# Shaping a nanobody against a VRR-NUC domain

A tryptophan, with its broad indole ring, was the most distinctive residue of the site studied here, a patch of helix, strand and loop on a VRR-NUC domain-containing protein from an Elusimicrobiota bacterium. The binder was a nanobody of 114 residues. All structures and binding effects described here were inferred by computation, and none was observed in an experiment.

Target sequence: MNIEHGHQVALVNWWALEANRRGIDARTLVAIPNQGRAGGWRQARRGAYMKAEGQRAGMPDLVLFIPSQGYHGLAIELKAPSKTARLSPAQNEMMKILSGQGYVAVVAWGWEDAKDQILSYLGAAR

Starting nanobody: QVQLVESGGGLVQAGGSLRLSCAASGSISNVFRVGWYRQAPGKQRELVAAIYTNGFTNYADSVKGRFTLSRDNAKNTVYLQMNSLKPEDTAVYYCNVQDVDDYWGQGTQVTVSS

Modelled complex:
Amino acid sequence: MNIEHGHQVALVNWWALEANRRGIDARTLVAIPNQGRAGGWRQARRGAYMKAEGQRAGMPDLVLFIPSQGYHGLAIELKAPSKTARLSPAQNEMMKILSGQGYVAVVAWGWEDAKDQILSYLGAAR
Amino acid sequence: QVQLVESGGGLVQAGGSLRLSCAASGSISNVFRVGWYRQAPGKQRELVAAIYTNGFTNYADSVKGRFTLSRDNAKNTVYLQMNSLKPEDTAVYYCNVQDVDDYWGQGTQVTVSS
């Protein structure tokens, strides 16, 4: 289990409680499936199949499908709280594409940073 | 490689103001995010304010209405105007620029006395 997976699970668990407290459906925070990291011919063939169905490299780990503050939603790339973590070029490009289409796109180091950014995005919500 | 140099920190009494500056050695006009994080002793680093590519400006709840983030793209400089300072604002403030690479300054100390 990688460290980022543990943080993503923690964030999703927190959102389940926070969404319930707010009267919001917890399914508004949606994980975007990644292609497998393991190499080899079977993973390459699965990757090509998913790409043909519209899967895009660099999609953020999570999207919150709640409009707020004039934006359509919040996309979150979740990184371990290591200062050496960086965006791939594909991640950076996709985050900028989403930003240009009216989404807020953020990078969060650890689930607590991501929690704070979700709260800030929702703000005083009206 | 982008280098970031913070300035403007110091000691100030509660209710006072400071303006932090972050000078970047390269262009910041097309980066993903520019902004400020802070870290108080014994605490995790937290977001203070950030401007994202599409103009969204994100403020921590604890600083909304008191702090204003701005940038001057011609000077490659990011500013944090901090008004109505409180002792709980005491921290090392770090400038952050995020694109493919993640760039951080060395930090500037802000100390707010009661």

Each step made substitutions in the parent sequence, meaning the best binder so far, and compared the variant with it. Residues are numbered sequentially along each chain, without an antibody numbering scheme.

## 1. p.Phe56Arg and p.Asp102Ser

The starting nanobody could not be placed reliably on the target, so neither Phe56 in its CDR2 loop nor Asp102 in CDR3 had known partners. Given p.Phe56Arg and p.Asp102Ser, the variant was expected to fall short of the parent sequence in binding. It also lacked a reliable pose, leaving no contacts to explain the decline.

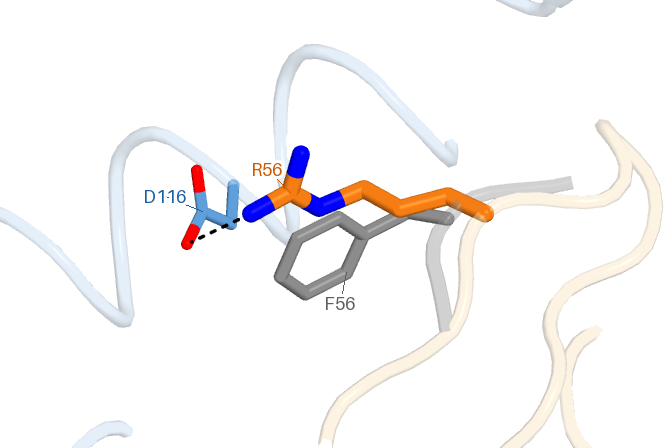
The p.Phe56Arg substitution near target Asp116, with the old binder laid onto the new pose; in close-ups the old side chain is gray, the new one orange and target residues blue. Throughout, dashed lines are the polar contacts of just the one model drawn; a bond that most other predictions lack is treated as absent in the text.

## 2. p.Phe56Trp and p.Gln98His

Here p.Phe56Trp enlarged the CDR2 ring and p.Gln98His put an imidazole in CDR3, both at positions without assignable contacts. The pair left the nanobody a weaker predicted binder. Its placement stayed uncertain, and neither substitution could be singled out.

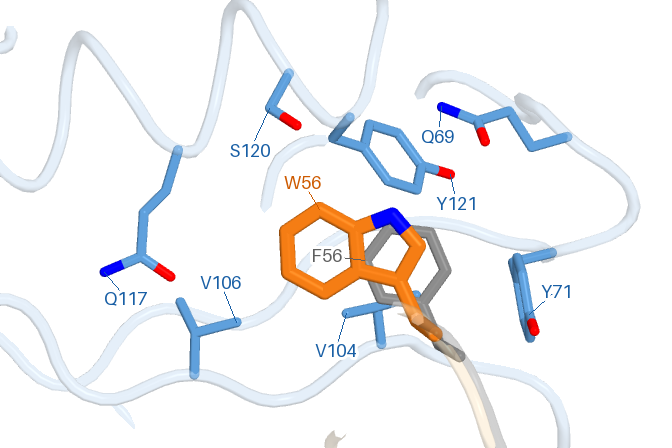
The p.Phe56Trp substitution with target residues including Tyr71, Val104 and Tyr121.

## 3. p.Asn30Glu and p.Phe56Thr

The substitution p.Asn30Glu added a negative charge to CDR1, while p.Phe56Thr traded the ring for a small polar group. Neither old residue had an established partner. Relative to the parent sequence, predicted affinity was lowered, and again no dependable pose offered a reason.

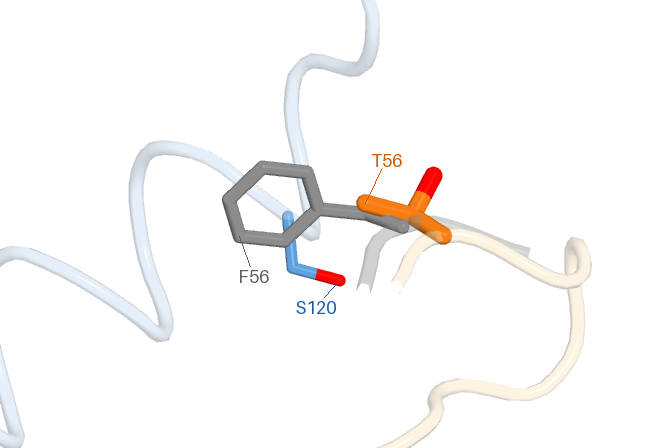
The p.Phe56Thr substitution near target Ser120, with the old binder laid onto the new pose.

## 4. p.Thr53His and p.Phe56Arg

Both p.Thr53His and p.Phe56Arg fell in CDR2, whose contacts were still undefined. For modelled binding, the combination was harmful, and the complex remained unresolved. Every variant so far had replaced Phe56, but always alongside another change, so its role was unproven.

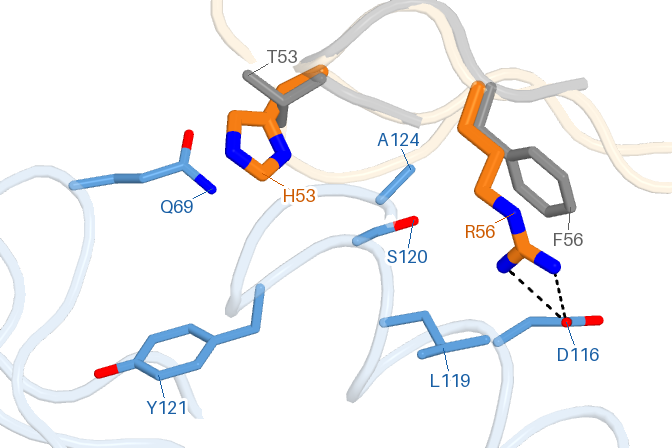
The p.Thr53His and p.Phe56Arg substitutions near target Asp116, Ser120 and Tyr121, with the old binder laid onto the new pose.

## 5. p.Asp99Arg

On its own, p.Asp99Arg reversed the charge of a CDR3 residue with no known partner. The computed verdict for binding was impairment. No trustworthy pose emerged, though the result suggested that aspartate suited this position better than a long, positive side chain. The starting sequence remained the parent.

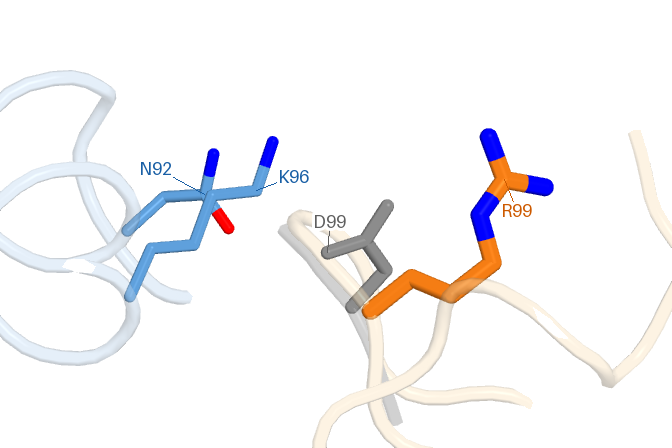
The p.Asp99Arg substitution with target Asn92 and Lys96.

## 6. p.Phe32Leu

In CDR1, p.Phe32Leu replaced an aromatic residue, likewise without defined contacts, with a smaller aliphatic one. Given this substitution, the variant was expected to surpass the parent sequence in binding, and it became the new parent.

A credible pose now appeared, with Leu32 resting against Met95 and Lys96 on a target helix. Methionine and the hydrocarbon stem of lysine offer a nonpolar surface, and leucine probably fitted it more easily than a rigid phenyl ring.

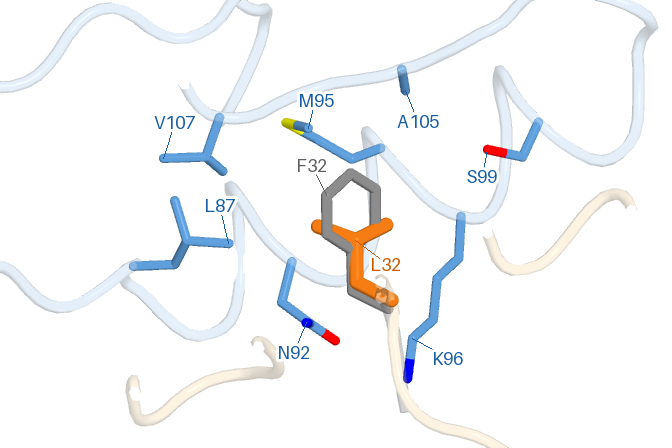
The p.Phe32Leu substitution among target residues including Asn92, Met95 and Lys96.

## 7. p.Arg33Lys and p.Phe56Tyr

This step combined p.Arg33Lys in CDR1 with p.Phe56Tyr in CDR2. Arg33 had hydrogen-bonded to the backbone of target Val107 and lain against target Trp109. Phe56 had nestled among target Tyr71, Val104 and Tyr121, its backbone hydrogen-bonded to Tyr71. The pair left the nanobody a stronger predicted binder, and both were carried forward.

Tyr56 kept the phenylalanine's contacts, whereas Lys33 had no lasting partner. Binder Asn54 gained a hydrogen bond to the backbone of target Ser99, and binder Asp61 a salt bridge to target Arg126. Binder Tyr37 lost its contacts with target Trp109 and Asp113, while binder Glu46 no longer sat close to the like-charged target Asp116. A slight resettling that eased this repulsion may have helped, but neither substitution could be credited alone.

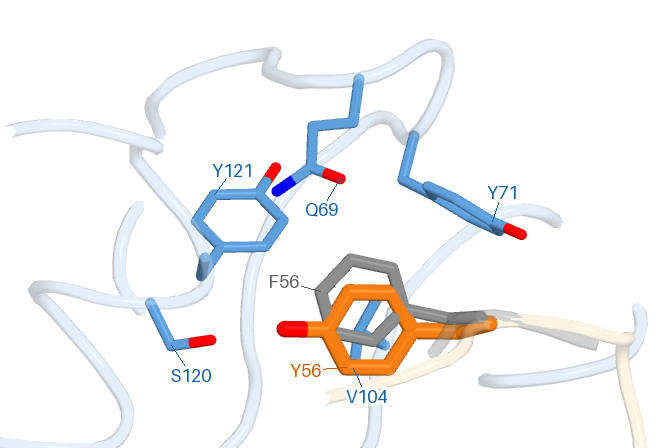
The p.Phe56Tyr substitution with target residues including Tyr71, Val104, Ser120 and Tyr121.

## 8. p.Asn30Asp and p.Gly55Asn

Next came p.Asn30Asp in CDR1 and p.Gly55Asn in CDR2. Asn30 had hydrogen-bonded through its backbone to target Lys96, and Gly55 had only grazed target Tyr71. Predicted affinity was neither appreciably raised nor lowered, and the parent sequence was retained.

Both contacts persisted. A backbone bond can survive a change of side chain, and the new carboxylate formed no salt bridge with the lysine, which may explain the indifference.

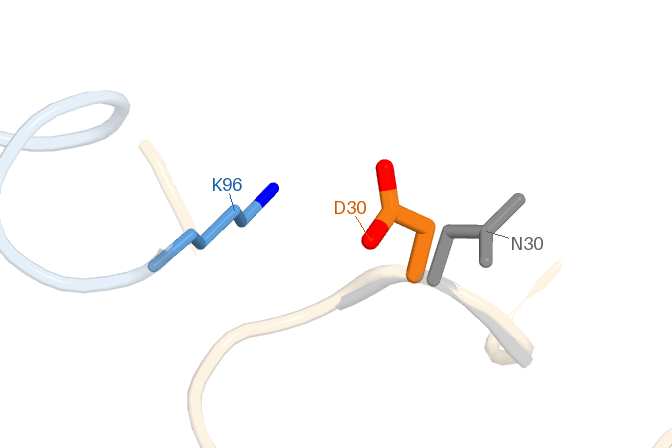
The p.Asn30Asp substitution beside target Lys96.

## 9. p.Val31Tyr and p.Asp99His

The substitution p.Val31Tyr enlarged a CDR1 residue that had brushed target Lys96. Its companion, p.Asp99His, removed a carboxylate that had formed a salt bridge with that lysine and a hydrogen bond with target Asn92. For modelled binding, the pair was severely harmful.

The variant could no longer be placed with confidence. Loss of the charge pairing was a plausible cause, consistent with step 5, although crowding by the tyrosine could also have contributed.

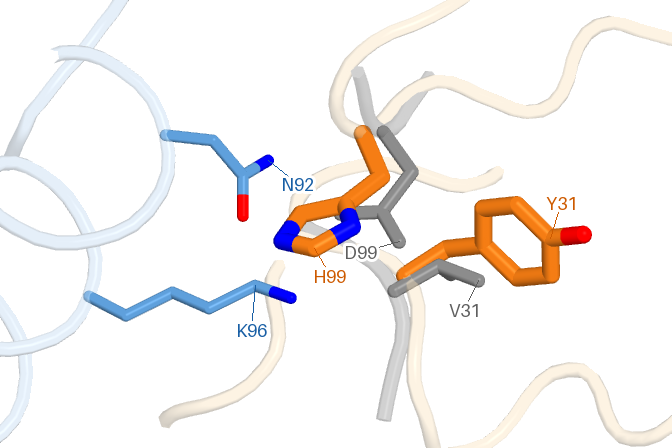
The p.Val31Tyr and p.Asp99His substitutions near target Asn92 and Lys96, with the variant laid onto the earlier pose.

## 10. p.Lys33Phe and p.Asp101Tyr

Aromatic rings entered through p.Lys33Phe and p.Asp101Tyr. Lys33 had made no persistent contact, while Asp101 in CDR3 had leaned on target Arg86 and formed a salt bridge with it. The computed verdict for binding was impairment.

Tyr101 still lay against the arginine but could not pair with its charge, and Phe33 found no stable partner. The missing salt bridge offered a likely reason, though it was not tested separately.

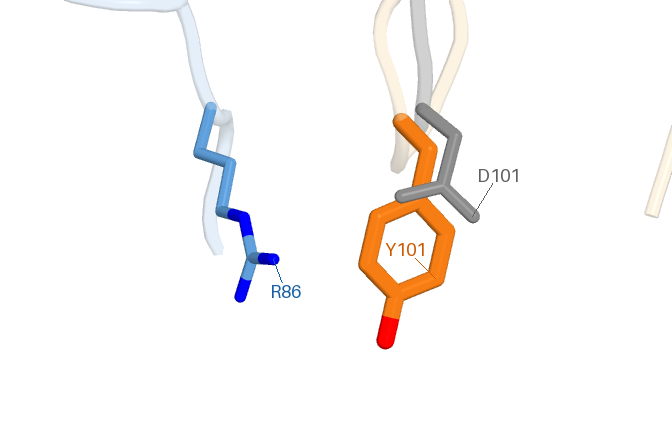
The p.Asp101Tyr substitution beside target Arg86.

## 11. p.Gly55Trp and p.Val100Ile

In this step p.Gly55Trp enlarged the glycine that skimmed target Tyr71, and p.Val100Ile lengthened a CDR3 side chain. Val100 had rested on target Asn92 and shared a backbone-to-backbone hydrogen bond with target Leu87. Given both, the variant was expected to fall far short of the parent sequence in binding.

No reliable pose survived. Since asparagine had been tolerated at position 55, the indole's bulk was a better suspect than the loss of glycine itself. Isoleucine might also have disturbed the close backbone approach at position 100.

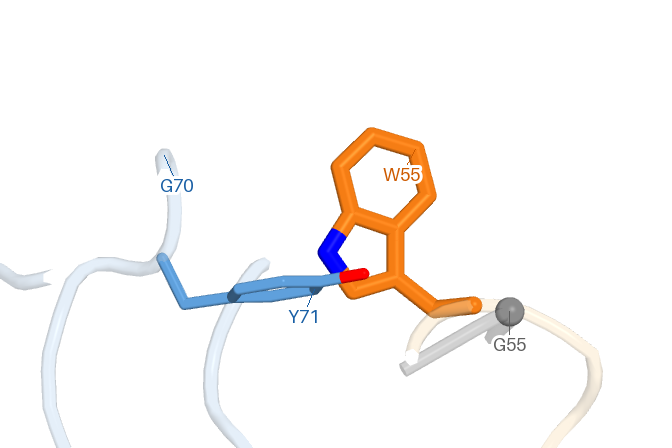
The p.Gly55Trp substitution near target Gly70 and Tyr71, with the variant laid onto the earlier pose.

## 12. p.Asn58Tyr and p.Gln98Tyr

Amides gave way to aromatic rings in p.Asn58Tyr and p.Gln98Tyr. Asn58 in CDR2 had hydrogen-bonded to target Ser120, and Gln98 in CDR3 had scarcely reached target Trp109. The pair left the nanobody a stronger predicted binder, and this variant became the parent sequence.

Tyr98 spread across target Leu87, Val107 and Trp109, a hydrophobic patch well suited to a ring. Tyr58 exchanged the hydrogen bond for packing against target Gln117 and Ser120. Binder Leu32, Thr53 and Asn54 gained contact with target Asn92, Ser99 and Tyr71, respectively, while the salt bridge from binder Asp61 disappeared. Broader surface burial probably accounted for the gain, though the share of each tyrosine was unknown.

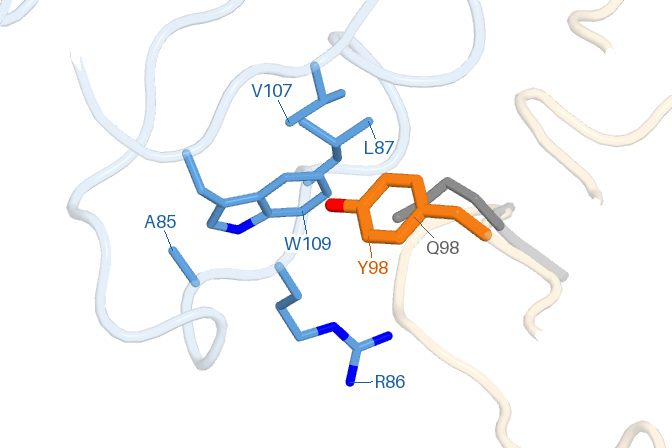
The p.Gln98Tyr substitution with target residues including Leu87, Val107 and Trp109.

## 13. p.Thr53Ile and p.Asp99Glu

The substitution p.Thr53Ile removed a hydroxyl from the residue touching target Ser99, and p.Asp99Glu lengthened the acid that engaged target Asn92 and Lys96. Relative to the parent sequence, predicted affinity was lowered.

Glu99 kept the salt bridge but lost the hydrogen bond to Asn92, and Ile53 packed against Lys96 instead of Ser99. Binder Val100 also lost a backbone bond to target Asn92, and binder Asn54 its contact with target Tyr71. Reach may therefore have mattered as well as charge at position 99, although the isoleucine could have caused part of the decline.

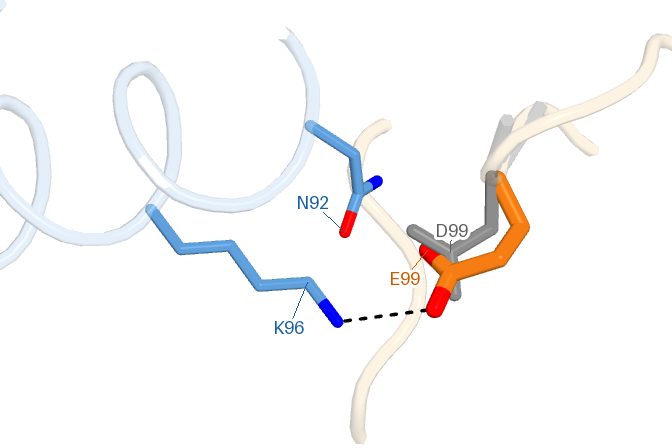
The p.Asp99Glu substitution with target Asn92 and Lys96.

## 14. p.Tyr56Leu and p.Tyr58Val

Together, p.Tyr56Leu and p.Tyr58Val made these CDR2 positions aliphatic. In this parent, Tyr56 had kept its contacts with target Tyr71, Val104 and Tyr121, and also hydrogen-bonded to target Ser120 and the Tyr121 backbone. Tyr58 had covered target Gln117 and Ser120. For modelled binding, the change was very harmful.

The pose became indeterminate. Smaller side chains without hydroxyls presumably could not replace the combined packing and hydrogen bonding of the tyrosines.

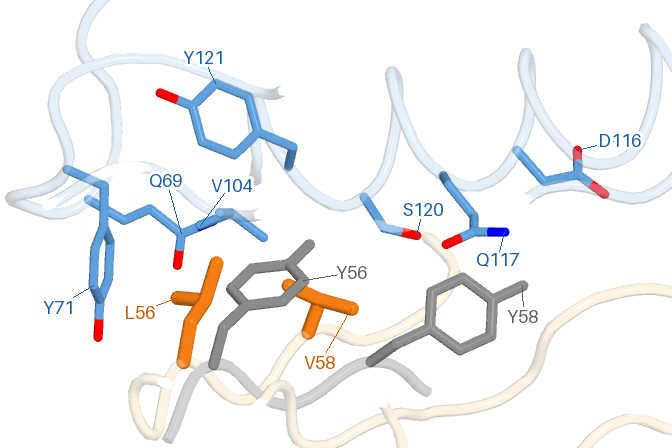
The p.Tyr56Leu and p.Tyr58Val substitutions with target residues including Tyr71, Gln117, Ser120 and Tyr121.

## 15. p.Asp102Ser

This time p.Asp102Ser was made alone, at a CDR3 residue that had only lightly touched target Lys83 and Trp109. The computed verdict for binding was essentially no change, and the parent sequence stood.

Ser102 made no sustained contact. Unlike the binder's aspartates at 99 and 101, this one had formed no salt bridge, so there was probably little to lose.

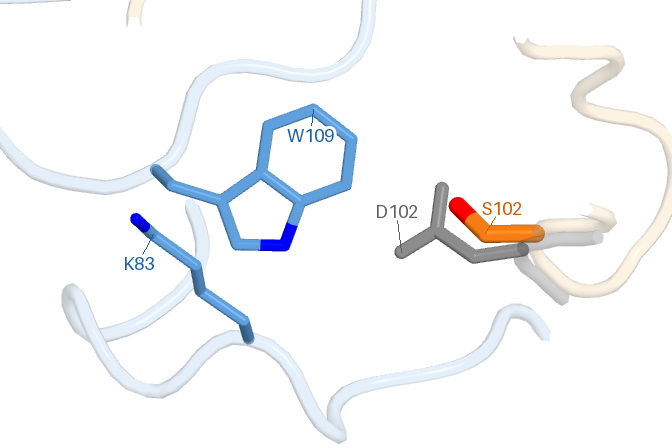
The p.Asp102Ser substitution with target Lys83 and Trp109.

## 16. p.Thr53Pro and p.Tyr56Phe

The substitution p.Thr53Pro constrained the CDR2 backbone where threonine had met target Ser99. Alongside it, p.Tyr56Phe removed the hydroxyl from the residue that hydrogen-bonded to target Ser120 and the Tyr121 backbone. Given both, the variant was expected to fall well short of the parent sequence in binding.

Pro53 still touched Ser99, and Phe56 retained the ring packing and the backbone bond to target Tyr71. The bonds to Ser120 and Tyr121 vanished, however, as did the bond from binder Val100 to target Asn92. This pointed to a role for the hydroxyl, though strain from proline could not be excluded.

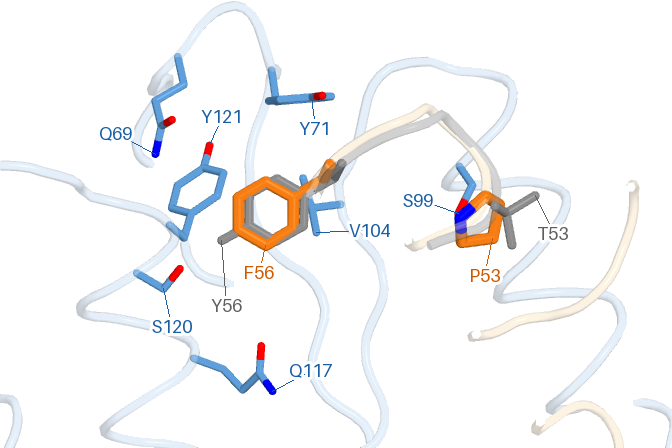
The p.Thr53Pro and p.Tyr56Phe substitutions with target residues including Tyr71, Ser99, Ser120 and Tyr121.

## The resulting design and the target's preferences

The best design came from step 12 and carried p.Phe32Leu, p.Arg33Lys, p.Phe56Tyr, p.Asn58Tyr and p.Gln98Tyr. It was predicted to bind far better than the starting nanobody, with an interface modelled at moderate confidence.

Final nanobody: QVQLVESGGGLVQAGGSLRLSCAASGSISNVLKVGWYRQAPGKQRELVAAIYTNGYTYYADSVKGRFTLSRDNAKNTVYLQMNSLKPEDTAVYYCNVYDVDDYWGQGTQVTVSS

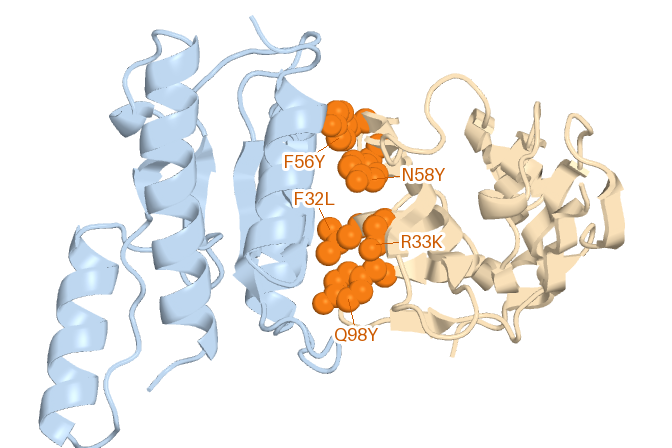
The whole final complex, with the target pale blue, the binder pale orange and side chains that differ from the start shown as orange spheres.

The predictions favored leucine over phenylalanine at binder position 32, against target Met95 and Lys96, the only gain traced to a single substitution. They favored tyrosines at 56, for packing and hydrogen bonding around target Tyr71, Ser120 and Tyr121; at 58, over target Gln117 and Ser120; and at 98, on target Leu87, Val107 and Trp109. They also favored aspartates at 99 and 101, facing target Lys96 and Arg86, with Val100 between them holding the backbone of target Leu87. Binder Tyr52, Thr53 and Asn54 supplied further contacts, while positions 30 and 102 appeared tolerant of the small changes tried.

Mostly on the evidence of paired substitutions, the predictions argued against removing or lengthening the acid at 99, losing the charge at 101, placing bulky rings at 31 or 55, putting isoleucine or proline at 53, and stripping the hydroxyl from 56 or the rings from 56 and 58.